# Nanobody edits against a HigB family toxin

The target is a type II toxin-antitoxin system HigB family toxin from the Patescibacteria group.

Target sequence: MPKIYLNPKFHGTCKQFVRRNSARKRHVYKTLLCFRNNPSYPSLHIEKLSHSDIWTIRLDKGNRLFFFWNKTKDTAIFFFVGHHDAYKTIGKK

Starting nanobody, numbered sequentially: QLQLVESGGGLVQAGGSMRLSCAASRNVSQWVVGWHRQAPGKQRELVAKIFLELTDYADSVKGRFTISRDNTKNTVYLQMNSLKVEDTAVYYCAADAGGFTSSYWGQGTQVTVSS

Every structure and binding effect here is computed from a model's assessment of the interface, not measured.

## Step 1: L54F and G98R

The starting nanobody is the first template, the design being edited. Its L54, in CDR2, rests on target Y29, while G98, in CDR3, grazes target M1, R36 and N37. Predicted binding is greatly improved, and both edits enter the template.

F54 reaches target L6, C14, V28, Y29 and L32, plausibly filling a hydrophobic hollow. R98 meets target M1 and N37, hydrogen-bonding to N37 through its backbone. Binder D56 and Y57 lose their links to target R26, including a salt bridge. This step cannot divide the credit between the edits.

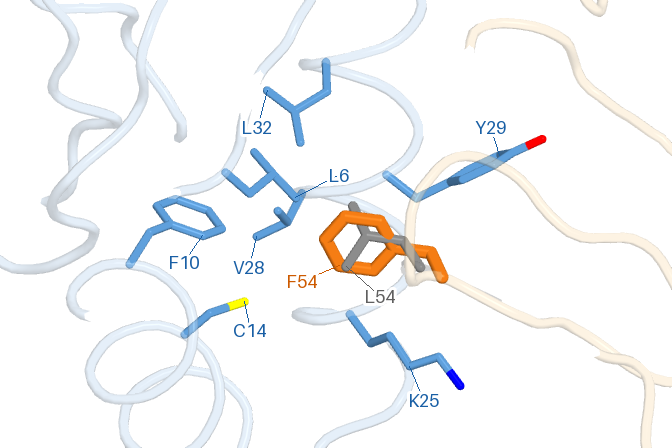
L54F, with the old side chain gray and the new one orange, among blue target residues including C14, V28, Y29 and L32. These views use one predicted model apiece and draw its polar contacts as dashes; the discussion ignores those that don't recur across predictions.

## Step 2: F51Y and F100W

F51, in CDR2, lies against target Y29, L32, L33 and R36, and F100, in CDR3, against target N37. The pair comes out far behind in the prediction. Y51 loses R36, and W100 has no stable contact. Either loss could be responsible.

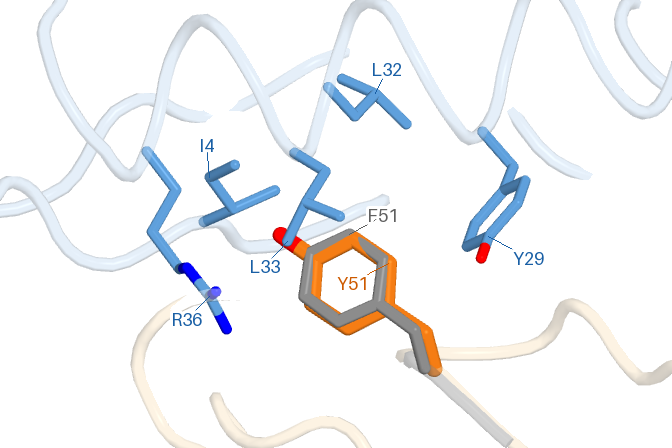
F51Y beside target Y29, L32, L33 and R36.

## Step 3: F51S

Serine replaces the ring that covers the target's helical Y29, L32, L33 and R36. Predicted binding is sharply reduced. No reliable pose emerges, but a small polar residue probably covers this largely hydrophobic surface poorly.

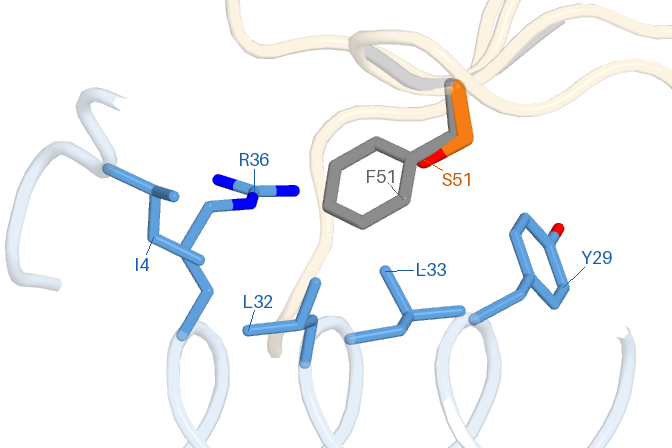
F51S overlaid on the template's pose, near target Y29, L32, L33 and R36.

## Step 4: L52Y

L52, in CDR2, sits against the target's strand residues I4 and L6. Tyrosine falls far behind in the prediction. It keeps I4 and hydrogen-bonds to its backbone but loses L6, suggesting that the bulky ring fits awkwardly.

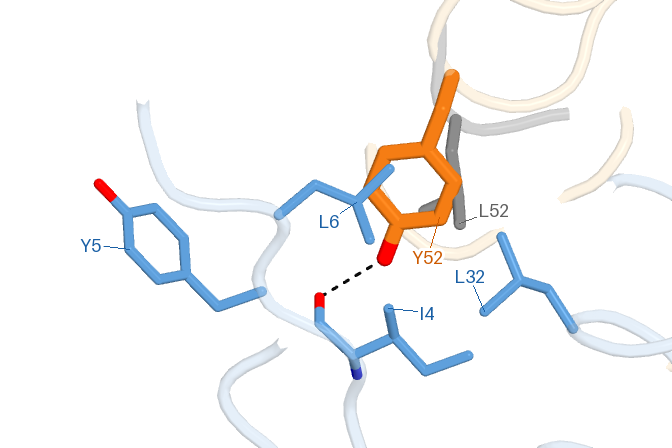
L52Y beside target I4, Y5, L6 and L32.

## Step 5: G99H

G99, in CDR3, only brushes target L33. With histidine, predicted binding is reduced. H99 finds no steady partner, and binder R98 loses its backbone hydrogen bond to target N37, so glycine may permit a loop shape that histidine disturbs.

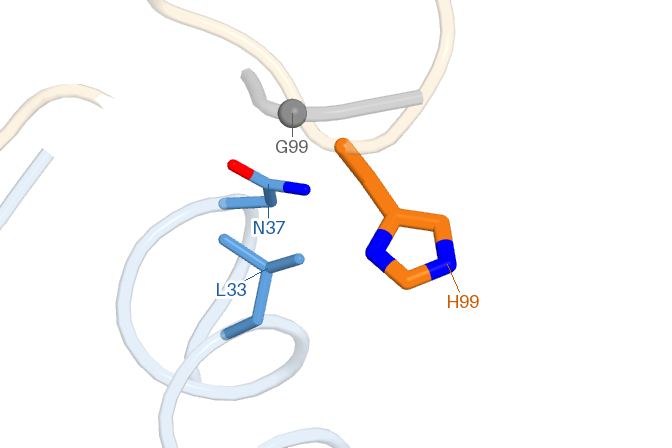
G99H near target L33 and N37.

## Step 6: R98G

This reversal removes the arginine touching target M1 and N37. Predicted binding is greatly reduced. G98 merely skims the target, the backbone hydrogen bond disappears, and binder F100 loses N37. Arginine therefore contributes in this template, perhaps by steadying CDR3.

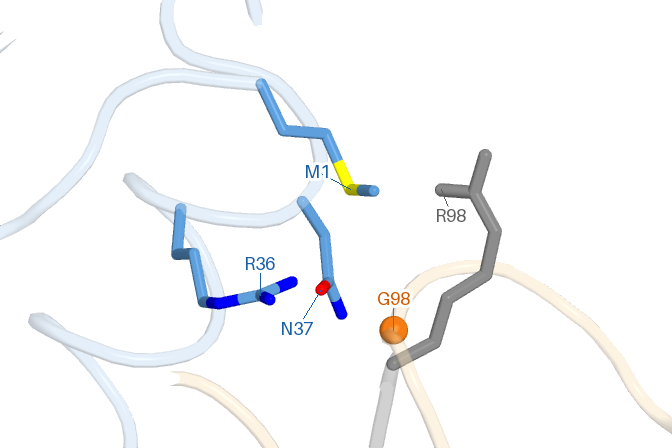
R98G near target M1, R36 and N37.

## Step 7: T55I

T55, in CDR2, hydrogen-bonds through its backbone to target K25. Predicted binding is essentially unchanged, and the template keeps threonine. I55 makes the same bond, which needs no side-chain hydroxyl.

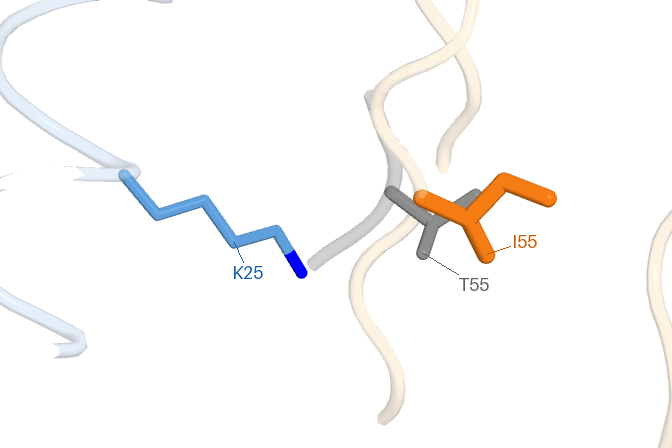
T55I beside target K25.

## Step 8: E53H

E53, in CDR2, leans on target H11. Histidine comes out about level in the prediction and is not retained. It keeps that contact and adds a hydrogen bond to H11, which may only repay the cost of displacing water.

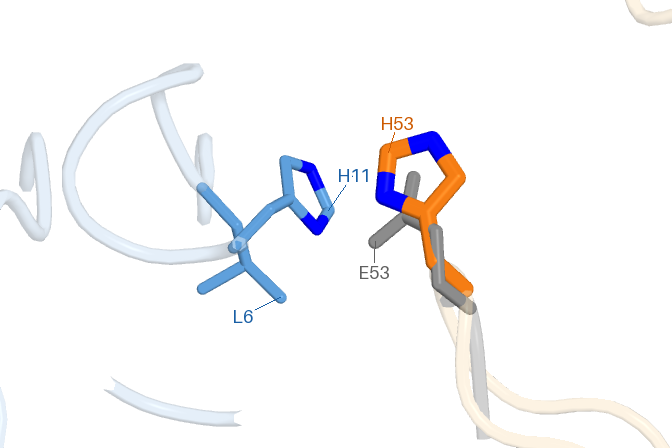
E53H near target L6 and H11.

## Step 9: F51Y

Made alone, this edit adds just a hydroxyl to the ring touching target Y29, L32, L33 and R36. The variant lands far behind in the prediction, with no dependable pose. Burying a hydroxyl here is probably costly, and that could account for step 2.

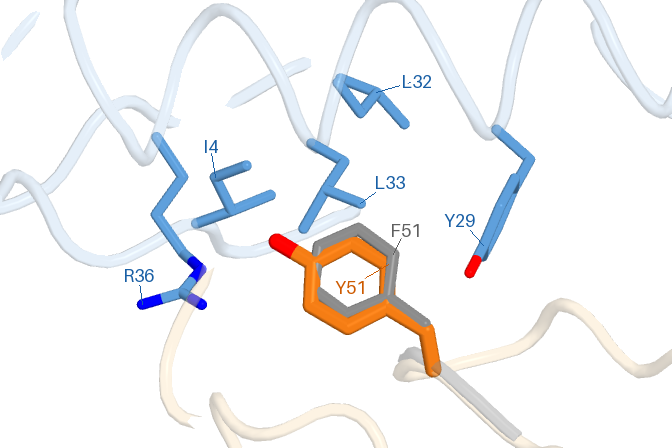
F51Y overlaid on the template's pose, beside target Y29, L32, L33 and R36.

## Step 10: R98L

Leucine replaces the arginine lying against target M1 and N37. Predicted binding is strongly reduced. The pose is too uncertain to read contacts from, though a hydrophobic side chain may suit the polar surroundings of N37 poorly.

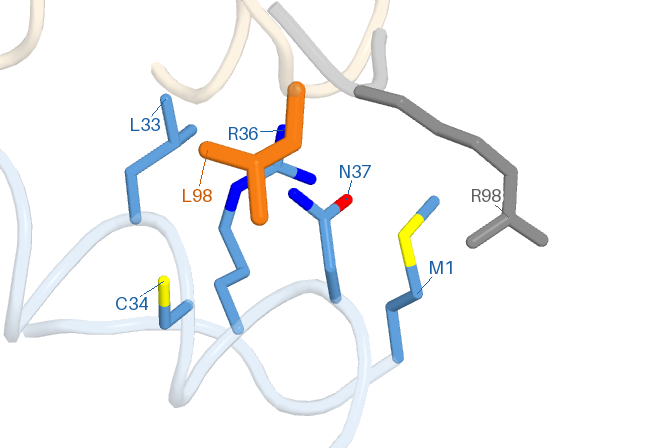
R98L placed on the template's pose, near target M1, R36 and N37.

## Step 11: L52F and F54L

L52 touches target I4 and L6, while F54 spans target L6, C14, V28, Y29 and L32. Swapping them puts the design far behind in the prediction. F52 keeps leucine's partners, but L54 reaches only V28 and Y29, and binder Q30 loses target K3. The emptier hollow is a likely cause, though neither edit is isolated.

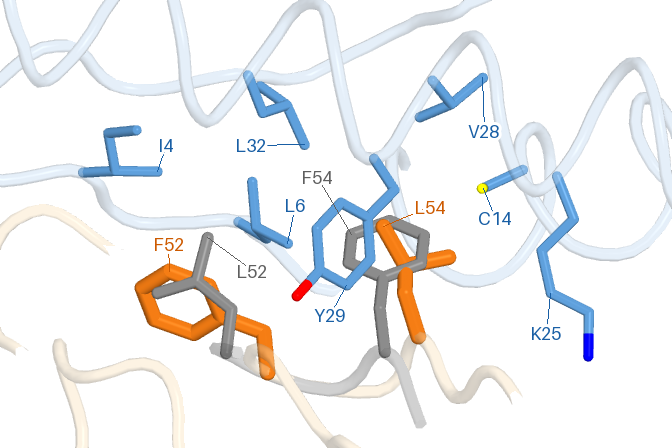
L52F and F54L among target I4, L6, C14, V28, Y29 and L32.

## Step 12: F100W

The ring resting on target N37 is enlarged, this time alone. Predicted binding is about unchanged, so F100 stays. W100 still meets N37, although binder R98 loses target M1. This tolerance points to F51Y as the main liability in step 2.

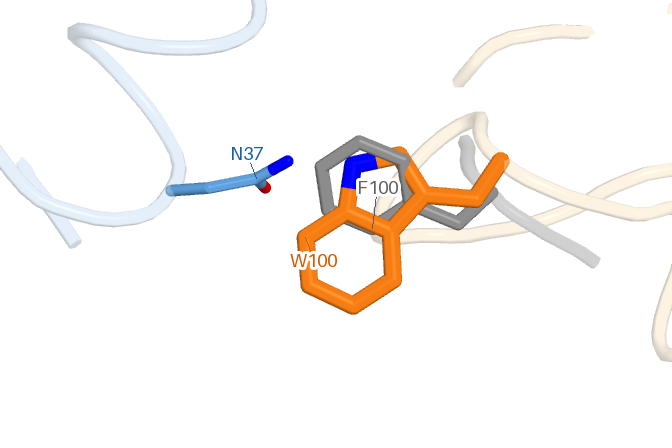
F100W beside target N37.

## Step 13: F51V and L52V

Valines replace F51, on target Y29, L32, L33 and R36, and L52, on target I4 and L6. Predicted binding is greatly reduced, and the model settles on no clear pose. Shortening both neighbors may leave too much hydrophobic surface uncovered.

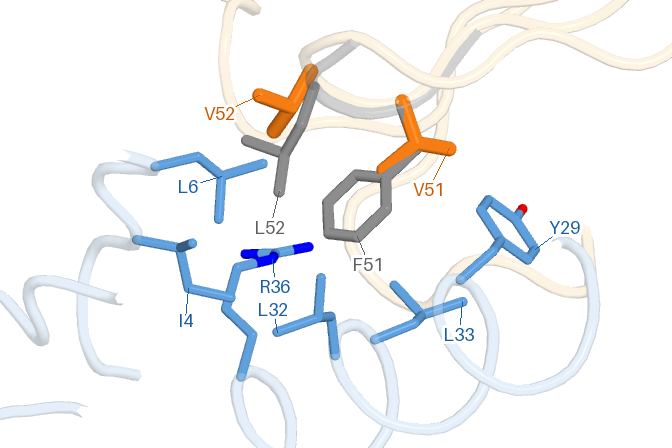
F51V and L52V laid onto the template's pose, near target I4, L6, Y29 and L33.

## Step 14: E53I

The glutamate against target H11 becomes a branched hydrophobic residue. Predicted binding is improved, and I53 joins the template. It contacts target L6 instead, while binder R98 loses target M1. Isoleucine plausibly extends CDR2's hydrophobic face and removes a charge from its edge.

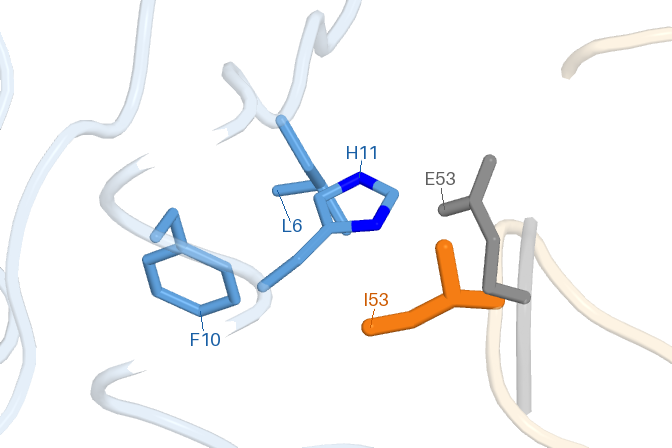
E53I near target L6, F10 and H11.

## Step 15: L52Q

A polar, flexible side chain replaces the leucine on target I4 and L6. The prediction is roughly level, and L52 remains. Q52 keeps only L6, and binder F51 loses target L32. Gains nearby may compensate, as I53 picks up target H11 and C14, and F54 picks up target K25.

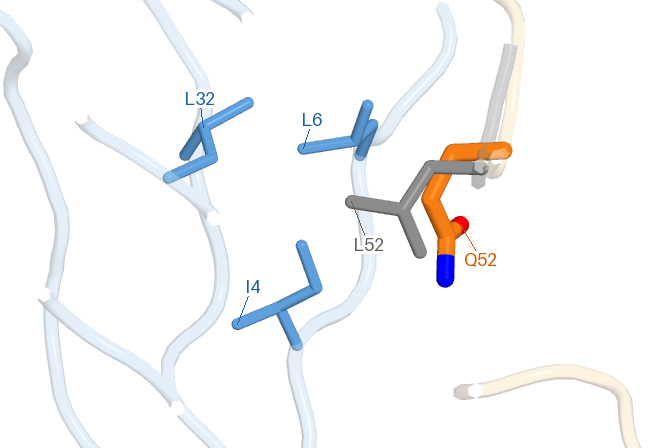
L52Q beside target I4, L6 and L32.

## Step 16: Q30N and I53G

Q30, in CDR1, contacts target K3, I4 and R36, hydrogen-bonding to I4's backbone and, through its own backbone, to R36. I53 touches target L6. Together the edits come out behind in the prediction. N30 preserves glutamine's interactions, whereas G53 has no lasting contact and binder L52 also loses L6. That makes I53G the likelier cause, without proving it.

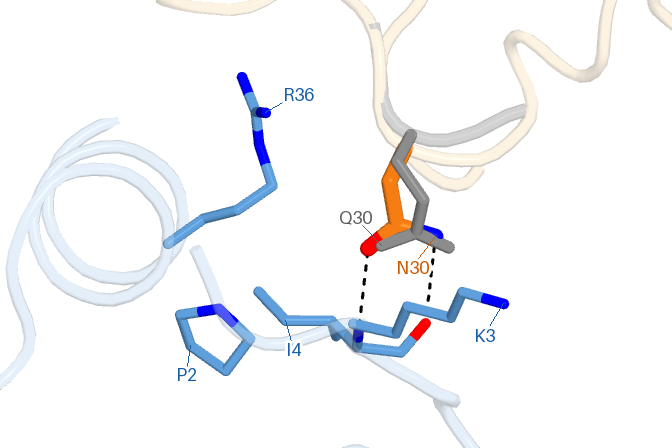
Q30N beside target P2, K3, I4 and R36.

## Step 17: F51I and R98S

F51 covers target Y29, L32, L33 and R36, and R98 contacts and hydrogen-bonds to target N37. Predicted binding is practically unchanged, and the template stands. I51 keeps only Y29 and L33, and S98 hardly reaches the target. Meanwhile binder L52, I53 and F54 gain target L32, H11 and K25, respectively. This resettling may offset the losses, though the contacts do not fully explain the tolerance. Neither F51 nor R98 is indispensable in this combination.

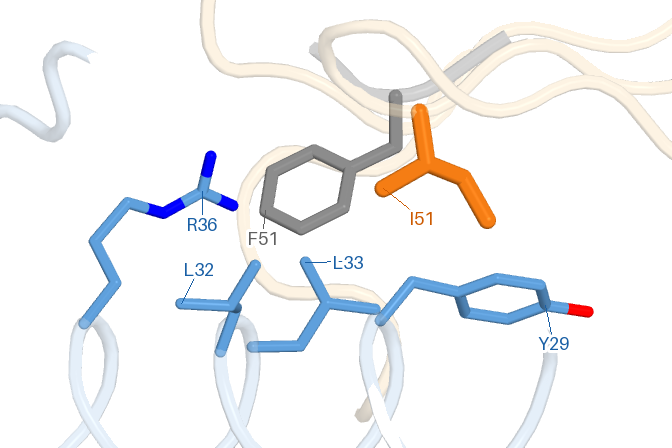
F51I against target Y29, L32, L33 and R36.

## Step 18: T55V

Valine replaces the similarly shaped threonine whose backbone bonds to target K25. The variant ties with the template in the prediction and is set aside. The bond persists, again suggesting that the hydroxyl matters little.

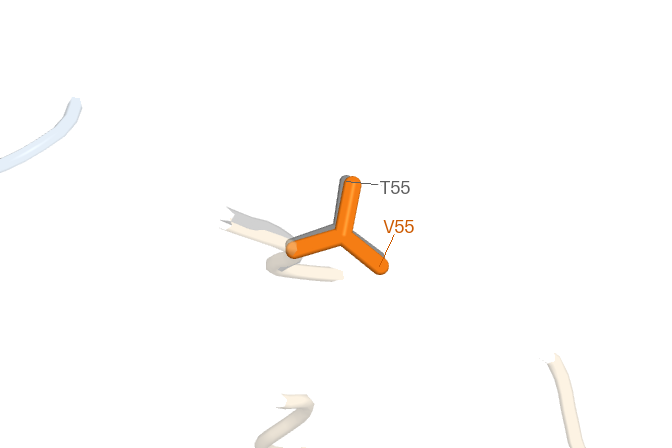
T55V, with no target residue close enough to be drawn.

## Step 19: L52I and T55Q

L52 rests on target I4 and L6, and T55's backbone bonds to target K25. Predicted binding is heavily reduced. Both new residues keep those interactions, and binder I53 even gains target H11, so the contacts do not explain the result.

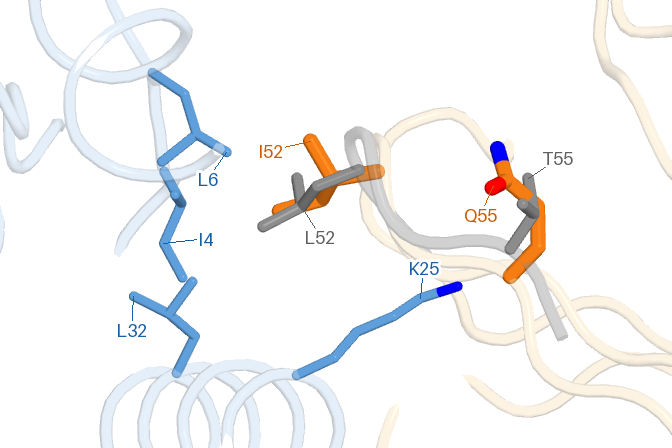
L52I and T55Q near target I4, L6, K25 and L32.

## The final template: E53I, L54F and G98R

The best design carries the edits from steps 1 and 14. It comes out far ahead of the start in the prediction, with a confidently modelled interface.

Final sequence: QLQLVESGGGLVQAGGSMRLSCAASRNVSQWVVGWHRQAPGKQRELVAKIFLIFTDYADSVKGRFTISRDNTKNTVYLQMNSLKVEDTAVYYCAADARGFTSSYWGQGTQVTVSS

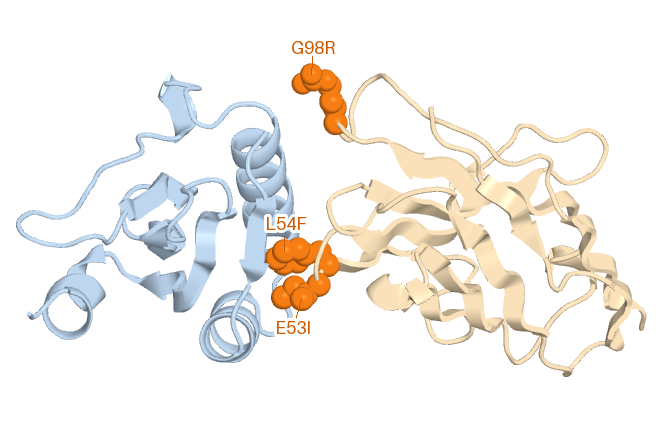
The final complex, with the target pale blue, the binder pale orange and the side chains from E53I, L54F and G98R as orange spheres.

## What the predictions favor

The predictions favor a hydrophobic CDR2 face: F51 on target Y29, L32, L33 and R36, L52 and I53 on the target's I4–L6 strand, and F54 among target C14, V28, Y29 and L32. Position 51 appears to need a sizable nonpolar side chain, 53 prefers isoleucine to glutamate, and 54 probably benefits from an aromatic ring. Position 52 accepts glutamine as well as leucine.

Hydrogen bonds involving backbone atoms surround this face, linking binder Q30 to target I4 and R36, T55 to target K25, A97 to target R36, and R98 to target N37. Arginine is favored over glycine or leucine at 98, although serine is tolerated alongside F51I. Isoleucine or valine at 55 and tryptophan at 100 make little predicted difference.

The predictions also argue against serine or tyrosine at 51, tyrosine at 52 and histidine at 99. The pairs F51V/L52V, L52F/F54L, Q30N/I53G and L52I/T55Q are disfavored too, with the share of each edit unresolved.